Scientist: This site on a GNAT family acetyltransferase mixes charged side chains with nonpolar patches across helices, strands and loops. How does a small helical binder satisfy both kinds of surface?

The target is MRATERPTFESEASKVIYEYVERHGTAKRNVLLDVAPVPSDEFRTELDRLKSRGYLEEDGGTLQLALDVGTIEEHDTDAGIVTIRPGRQRDFEGLIDAIRDVTSEETYVVAETIAEQLLYDEAVTRHNRVESRVFFVATLGEEVVGWTHLDLPQVSRIRETAQQTVGVKEDYRGAGIGSLLLRRGLDWAEANGFRKVYNSVPMTNDRALEFLGDHDWETEAIRRDHYTIGDEHVDEVMMAYRF

The starting binder, our first baseline, is MKKEEVEEFLKYLKFLAEEFKKYPDLDPEVVEDIIEAIEEDPEKMEDYLETYDELVLMYLEYRKKWIRENR

The predicted pose of the binder on its target:
């Protein structure tokens, strides 16, 4: 399923099954059977319909969302062999750790917000009738050392525009991992029909502004005194990349 | 106006109304009134397309703020 495609359901059972998986990140088949408001033969039919439509995928009796998020990449870097891949539910704790490492710096307000949203949602991937959210992770061995995520509202007038955020743990910066993550998210966005990607950055975050500028992102708008960081009001810089 | 397009739009509105119910300061009646208006007169769907988009954007911004303030 494409991230710009709004999910639609022909039955209440399909809706309940899909929304349970979407809300929990993954679900066992037998758990879904228990929550579905239908007998087991009808459940099987509805689940097969969701899979055939490309909404859900099943591996070993476990269901997850079937978004078209691409493949696994390996890159040889000064930090070692870095894997860039779609974020999955198993990455939840590693994502929280990476985001919190990055937000120990006072000027990364957007990354703080996503950690809170992940903790509230408990699901890494979101895809419903009002929003879509996908993660890509950078791993070194089993450790999540960085991420990017893309958020889009499911609204007709801005469906081709997404927000992208990138972060890399402090100890792993300077090896090009942020650039790999940024490019992976941009390539995914282009492949999914987006025309523009943006990010909101505090004016005081010189590293983020320079990083995005070095990757051909441009300032699109400035919103004065948009943030309160410490005891100061800080402007928001809206950076954008157009395909 | 195609009946299928109106029915699909009503499903989007119904989903949004259910999302509003999850938060104490969101009023699902705002969305439910739109649903009722379109159910009584399907030609009104076009009048609410822009309003729906605005409600979704407002909902997403409110939820981000609510989560930040209530963790």

Colleague: Everything said here about binding comes from computed structures and outcomes, with nothing measured. Initially, the binder's first helix lays Y12 against target R6 and R129, and F15 against target N128, R129 and V130. Its third helix stretches from target R157, past V155 and P153, to Y120.

Scientist: What happens with Y12H and Y23W in the binder?

Colleague: The pair is predicted to be deleterious. In the baseline, Y12 rests on target R6 and R129, while Y23 hydrogen-bonds to target Y120. Histidine offers a smaller ring and tryptophan lacks the hydroxyl, but the variant has no reliable placement, so neither edit can be singled out.

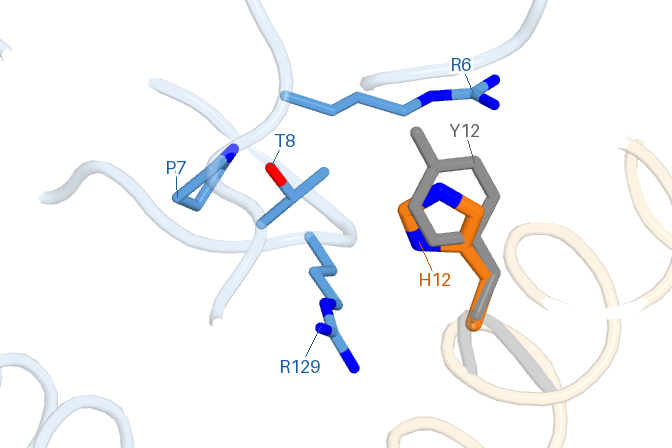
Y12H overlaid on the baseline pose near target R6 and R129, with the old side chain gray, the new one orange and target residues blue. Dashes in these pictures mark polar contacts in a single prediction; the text follows the consensus of the predictions, so the two can differ.

Scientist: And R68G, late in the third helix?

Colleague: That is predicted to be neutral. R68 only grazes target T113 and E116, and glycine makes no lasting contact. Binder K64 gains a salt bridge to target D151 while binder D53 loses one to target R157, perhaps an even trade. The baseline stays.

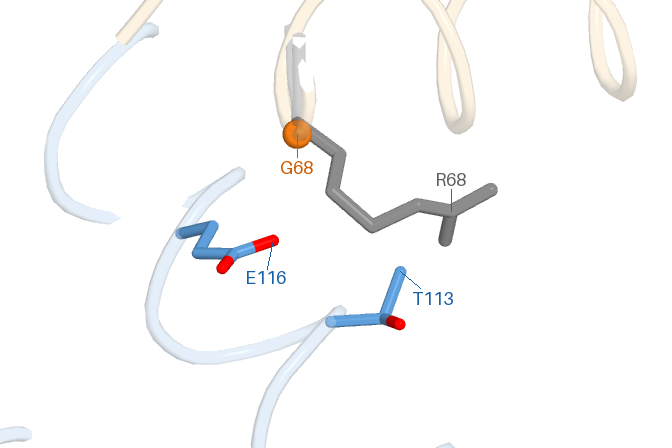
R68G beside target T113 and E116.

Scientist: What about reversing a charge in the first helix with K11E?

Colleague: It is predicted to be beneficial, and becomes the baseline. The lysine only brushes target F9 and R129, whereas glutamate forms a salt bridge with target K15. Removing a positive charge from this basic neighborhood probably helps too.

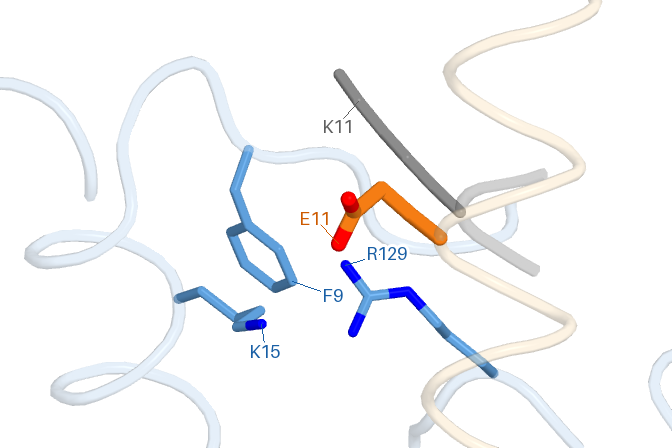
K11E with target F9, K15 and R129.

Scientist: Suppose Y12F and F15Y exchange the two aromatics.

Colleague: Together they are predicted to be strongly harmful, and we keep the baseline. One ring loses a hydroxyl beside target R6 and R129, and the other gains one beside target N128. No dependable pose emerges to show which change matters.

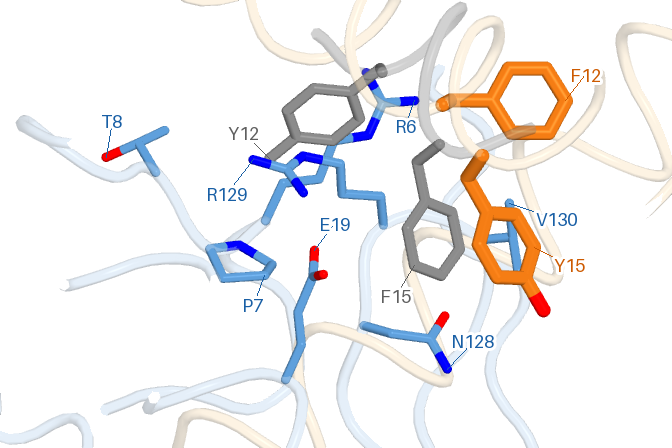
Y12F and F15Y overlaid on the baseline pose near target R6, N128, R129 and V130.

Scientist: How does F15Y fare with I38V?

Colleague: This variant is predicted to be helpful, so both edits carry forward. Y15 keeps phenylalanine's packing against target N128, R129 and V130 and adds a hydrogen bond to N128. Position 38, in the second helix, has no stable target contact with either side chain. The new bond is a plausible explanation, though F15Y is not isolated. Its presence here also casts suspicion on Y12F in the previous variant.

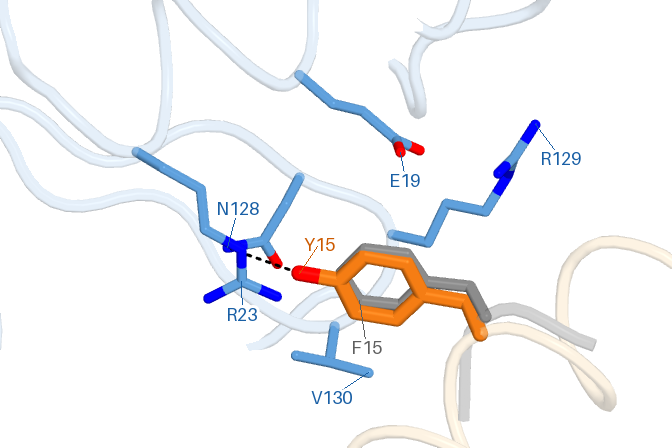
F15Y against target N128, R129 and V130.

Scientist: What do L16E and R71L do?

Colleague: They are predicted to be severely deleterious. L16, in the first helix, lightly touches target V130, and glutamate loses that contact. At the binder's tail, R71 lies on target E116, whereas leucine lies on target Y120. The pose shifts, and despite new salt bridges, binder Y12 leaves its arginines and Y15 loses its hydrogen bond. Charge at a possibly sheltered position 16 may be responsible, but either edit could contribute.

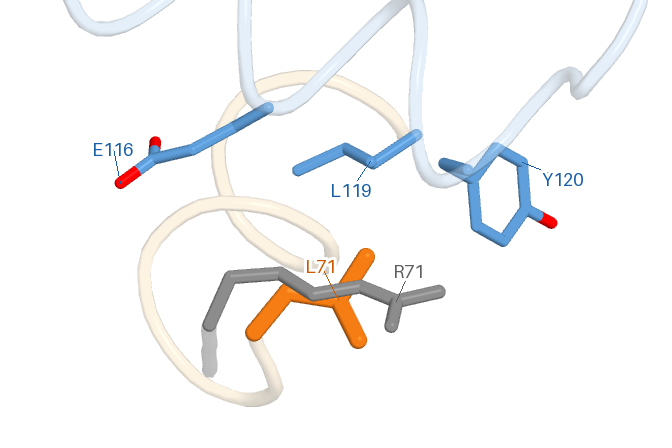
R71L near target E116, L119 and Y120.

Scientist: And E8I with Y59W?

Colleague: The combination is predicted to be harmful. E8, in the first helix, starts out against target T8, and Y59, in the third, against target V130. Afterward the binder sits differently, with isoleucine grazing target Y120 and tryptophan only skimming V130. Binder Y12 again loses its packing and Y15 its hydrogen bond, which the new contacts apparently cannot repay.

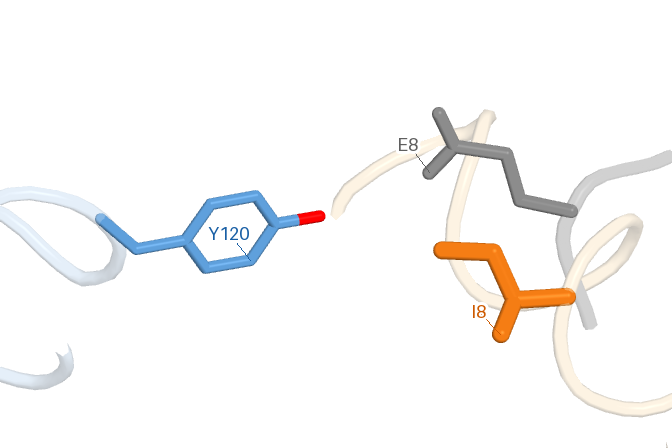
E8I near target Y120, with the old binder laid onto the new pose.

Scientist: What if Y52N and L57S put small polar groups on the third helix?

Colleague: That is predicted to be highly deleterious. Y52 only fringes target R6, R129 and V130, but L57 nestles against target P153 and V155. Serine would cover that nonpolar patch poorly, although the variant's uncertain pose leaves the two effects unresolved.

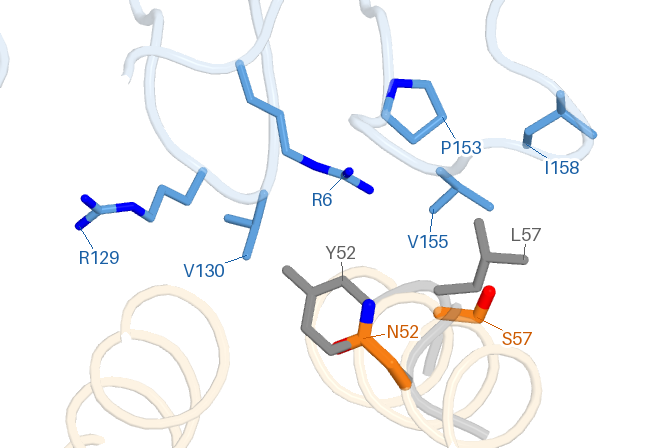
Y52N and L57S overlaid on the baseline pose near target R129, V130, P153 and V155.

Scientist: How about L10K in the first helix?

Colleague: Even alone, it is predicted to be very harmful. L10 has no persistent target contact, yet with lysine the complex has no trustworthy pose. The contacts do not explain this. Perhaps leucine helps hold the binder's helices together.

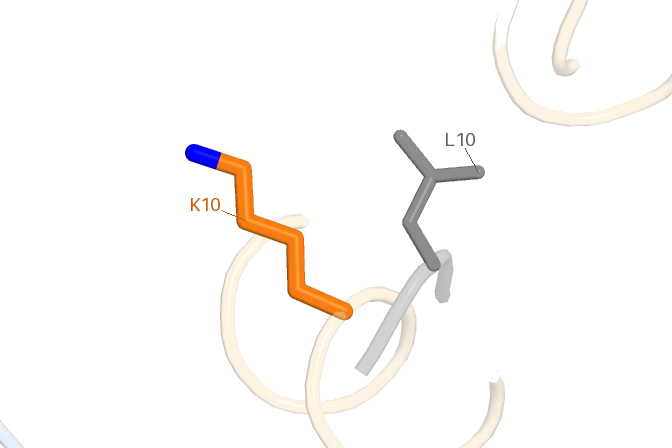
L10K overlaid on the baseline pose, with no target residue close enough to draw.

Scientist: What does R71G do at the tail?

Colleague: It is predicted to be harmless, with no gain to adopt. Arginine's packing on target E116 disappears and glycine supplies nothing in its place, so that contact seems dispensable.

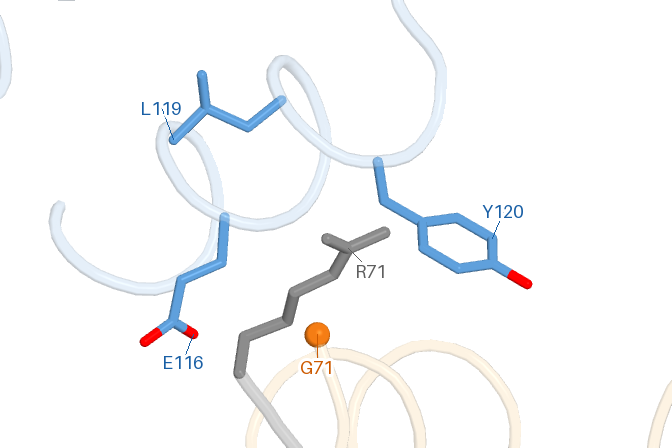
R71G near target E116, L119 and Y120.

Scientist: And L57V by itself?

Colleague: The edit is predicted to be strongly deleterious. Leucine reaches target P153 and V155, while the valine variant cannot be placed with confidence. Valine is still hydrophobic, but shorter and less suited to a helix. Together with the serine variant, this suggests that the position needs leucine's reach and shape.

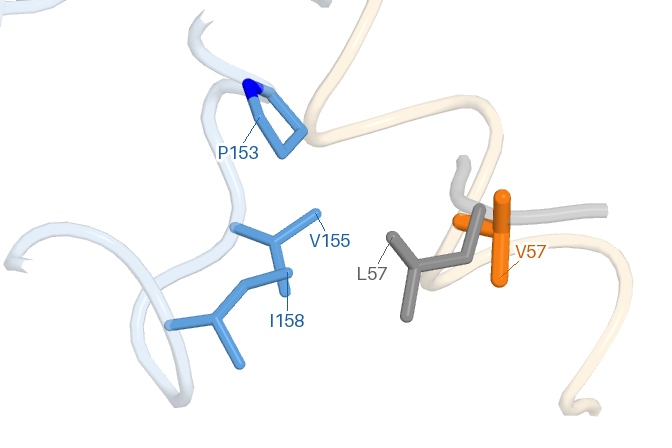
L57V overlaid on the baseline pose near target P153, V155 and I158.

Scientist: What comes of Y15D with R71Y?

Colleague: They are predicted to be markedly harmful. No credible pose remains. Aspartate removes the ring that covers target N128, R129 and V130, and tyrosine replaces the arginine on target E116. Since R71G is tolerated, losing the ring is the likelier cause, though tyrosine at the tail is not cleared.

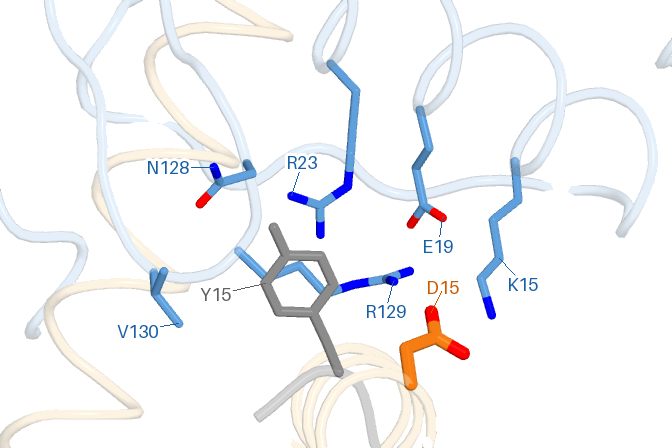
Y15D overlaid on the baseline pose near target N128, R129 and V130.

Scientist: What about two amides in the first helix, E11Q and Y12N?

Colleague: This pair is predicted to be beneficial, and both join the baseline. Position 11 trades its salt bridge with target K15 for packing and a hydrogen bond on target R129. N12 still lies against target R6, and hydrogen-bonds to R129 where tyrosine only packed. Amide oxygens make good acceptors for arginine, which may explain the gain, but the edits share the credit.

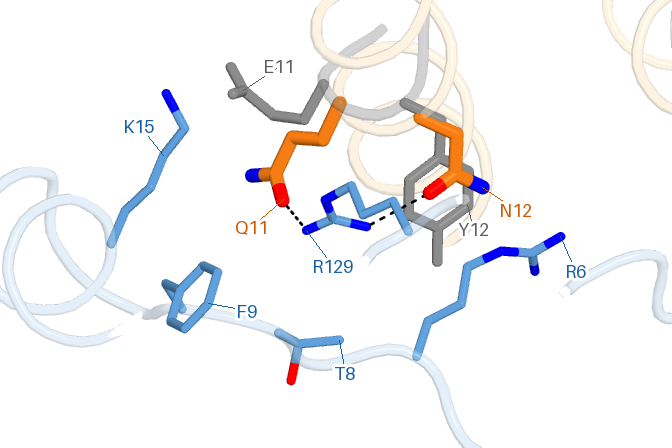
E11Q and Y12N with target R6, K15 and R129.

Scientist: Does K14R, on the same helix, change anything?

Colleague: It is predicted to be neutral, so K14 stays. The charge is conserved, and neither side chain holds a contact with the target.

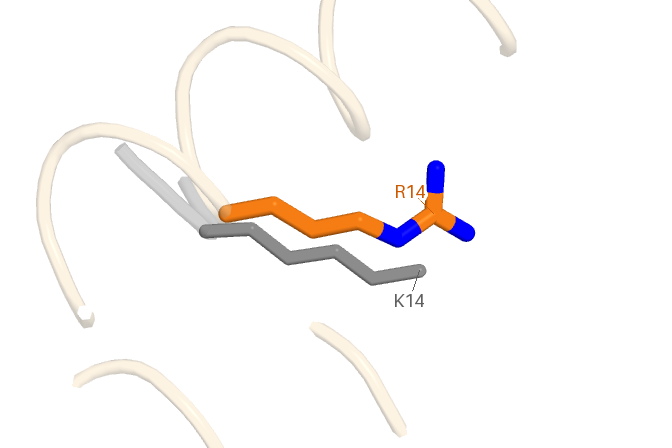
K14R, with no target residue near enough to show.

Scientist: And D47N, in the third helix?

Colleague: That is predicted to be harmless but no improvement. Neither aspartate nor asparagine engages the target. Elsewhere, binder E8 picks up target T8 and binder R71 pairs with target E116, without evident benefit.

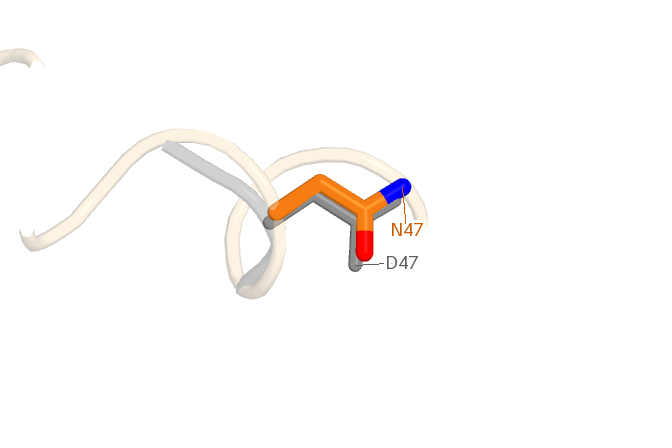
D47N, with no target residue within drawing range.

Scientist: Which design is best overall?

Colleague: The one carrying K11Q, Y12N, F15Y and I38V relative to the start. It is predicted to be far better than the starting binder, with a confidently modelled interface.

Its sequence is MKKEEVEEFLQNLKYLAEEFKKYPDLDPEVVEDIIEAVEEDPEKMEDYLETYDELVLMYLEYRKKWIRENR

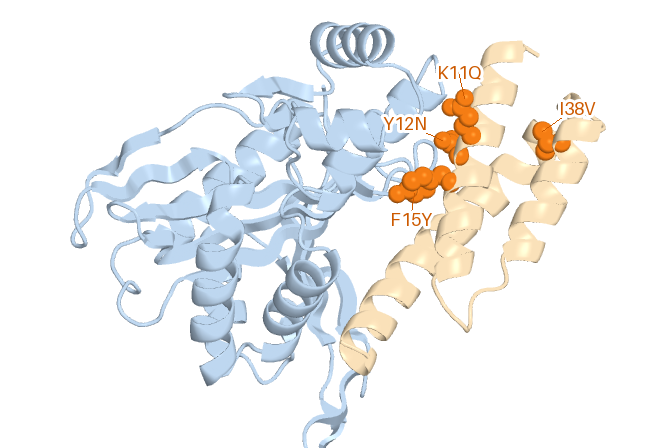
The final complex, with the target pale blue, the binder pale orange and side chains that differ from the start as orange spheres.

Scientist: So what does this target want from a binder?

Colleague: On the first helix, the predictions favor polar partners for target R129: glutamate at 8 for a salt bridge, and amides at 11 and 12 for hydrogen bonds. At 15 they favor tyrosine, covering target V130 while bonding to target N128.

On the third helix, they favor leucine at 57, with V56, Y59 and L60 completing the packing over target V130, P153 and V155. Binder D53 pairs with target R157, and W66 and I67 cover target Y120, though these are never edited. Positions 14, 47, 68 and 71 each tolerate a substitution.

The predictions argue against shortening L57 or putting lysine at 10. Less certainly, since the edits come in pairs, they discourage charge at 16, losing the ring at 15, and making 8 nonpolar while enlarging 59.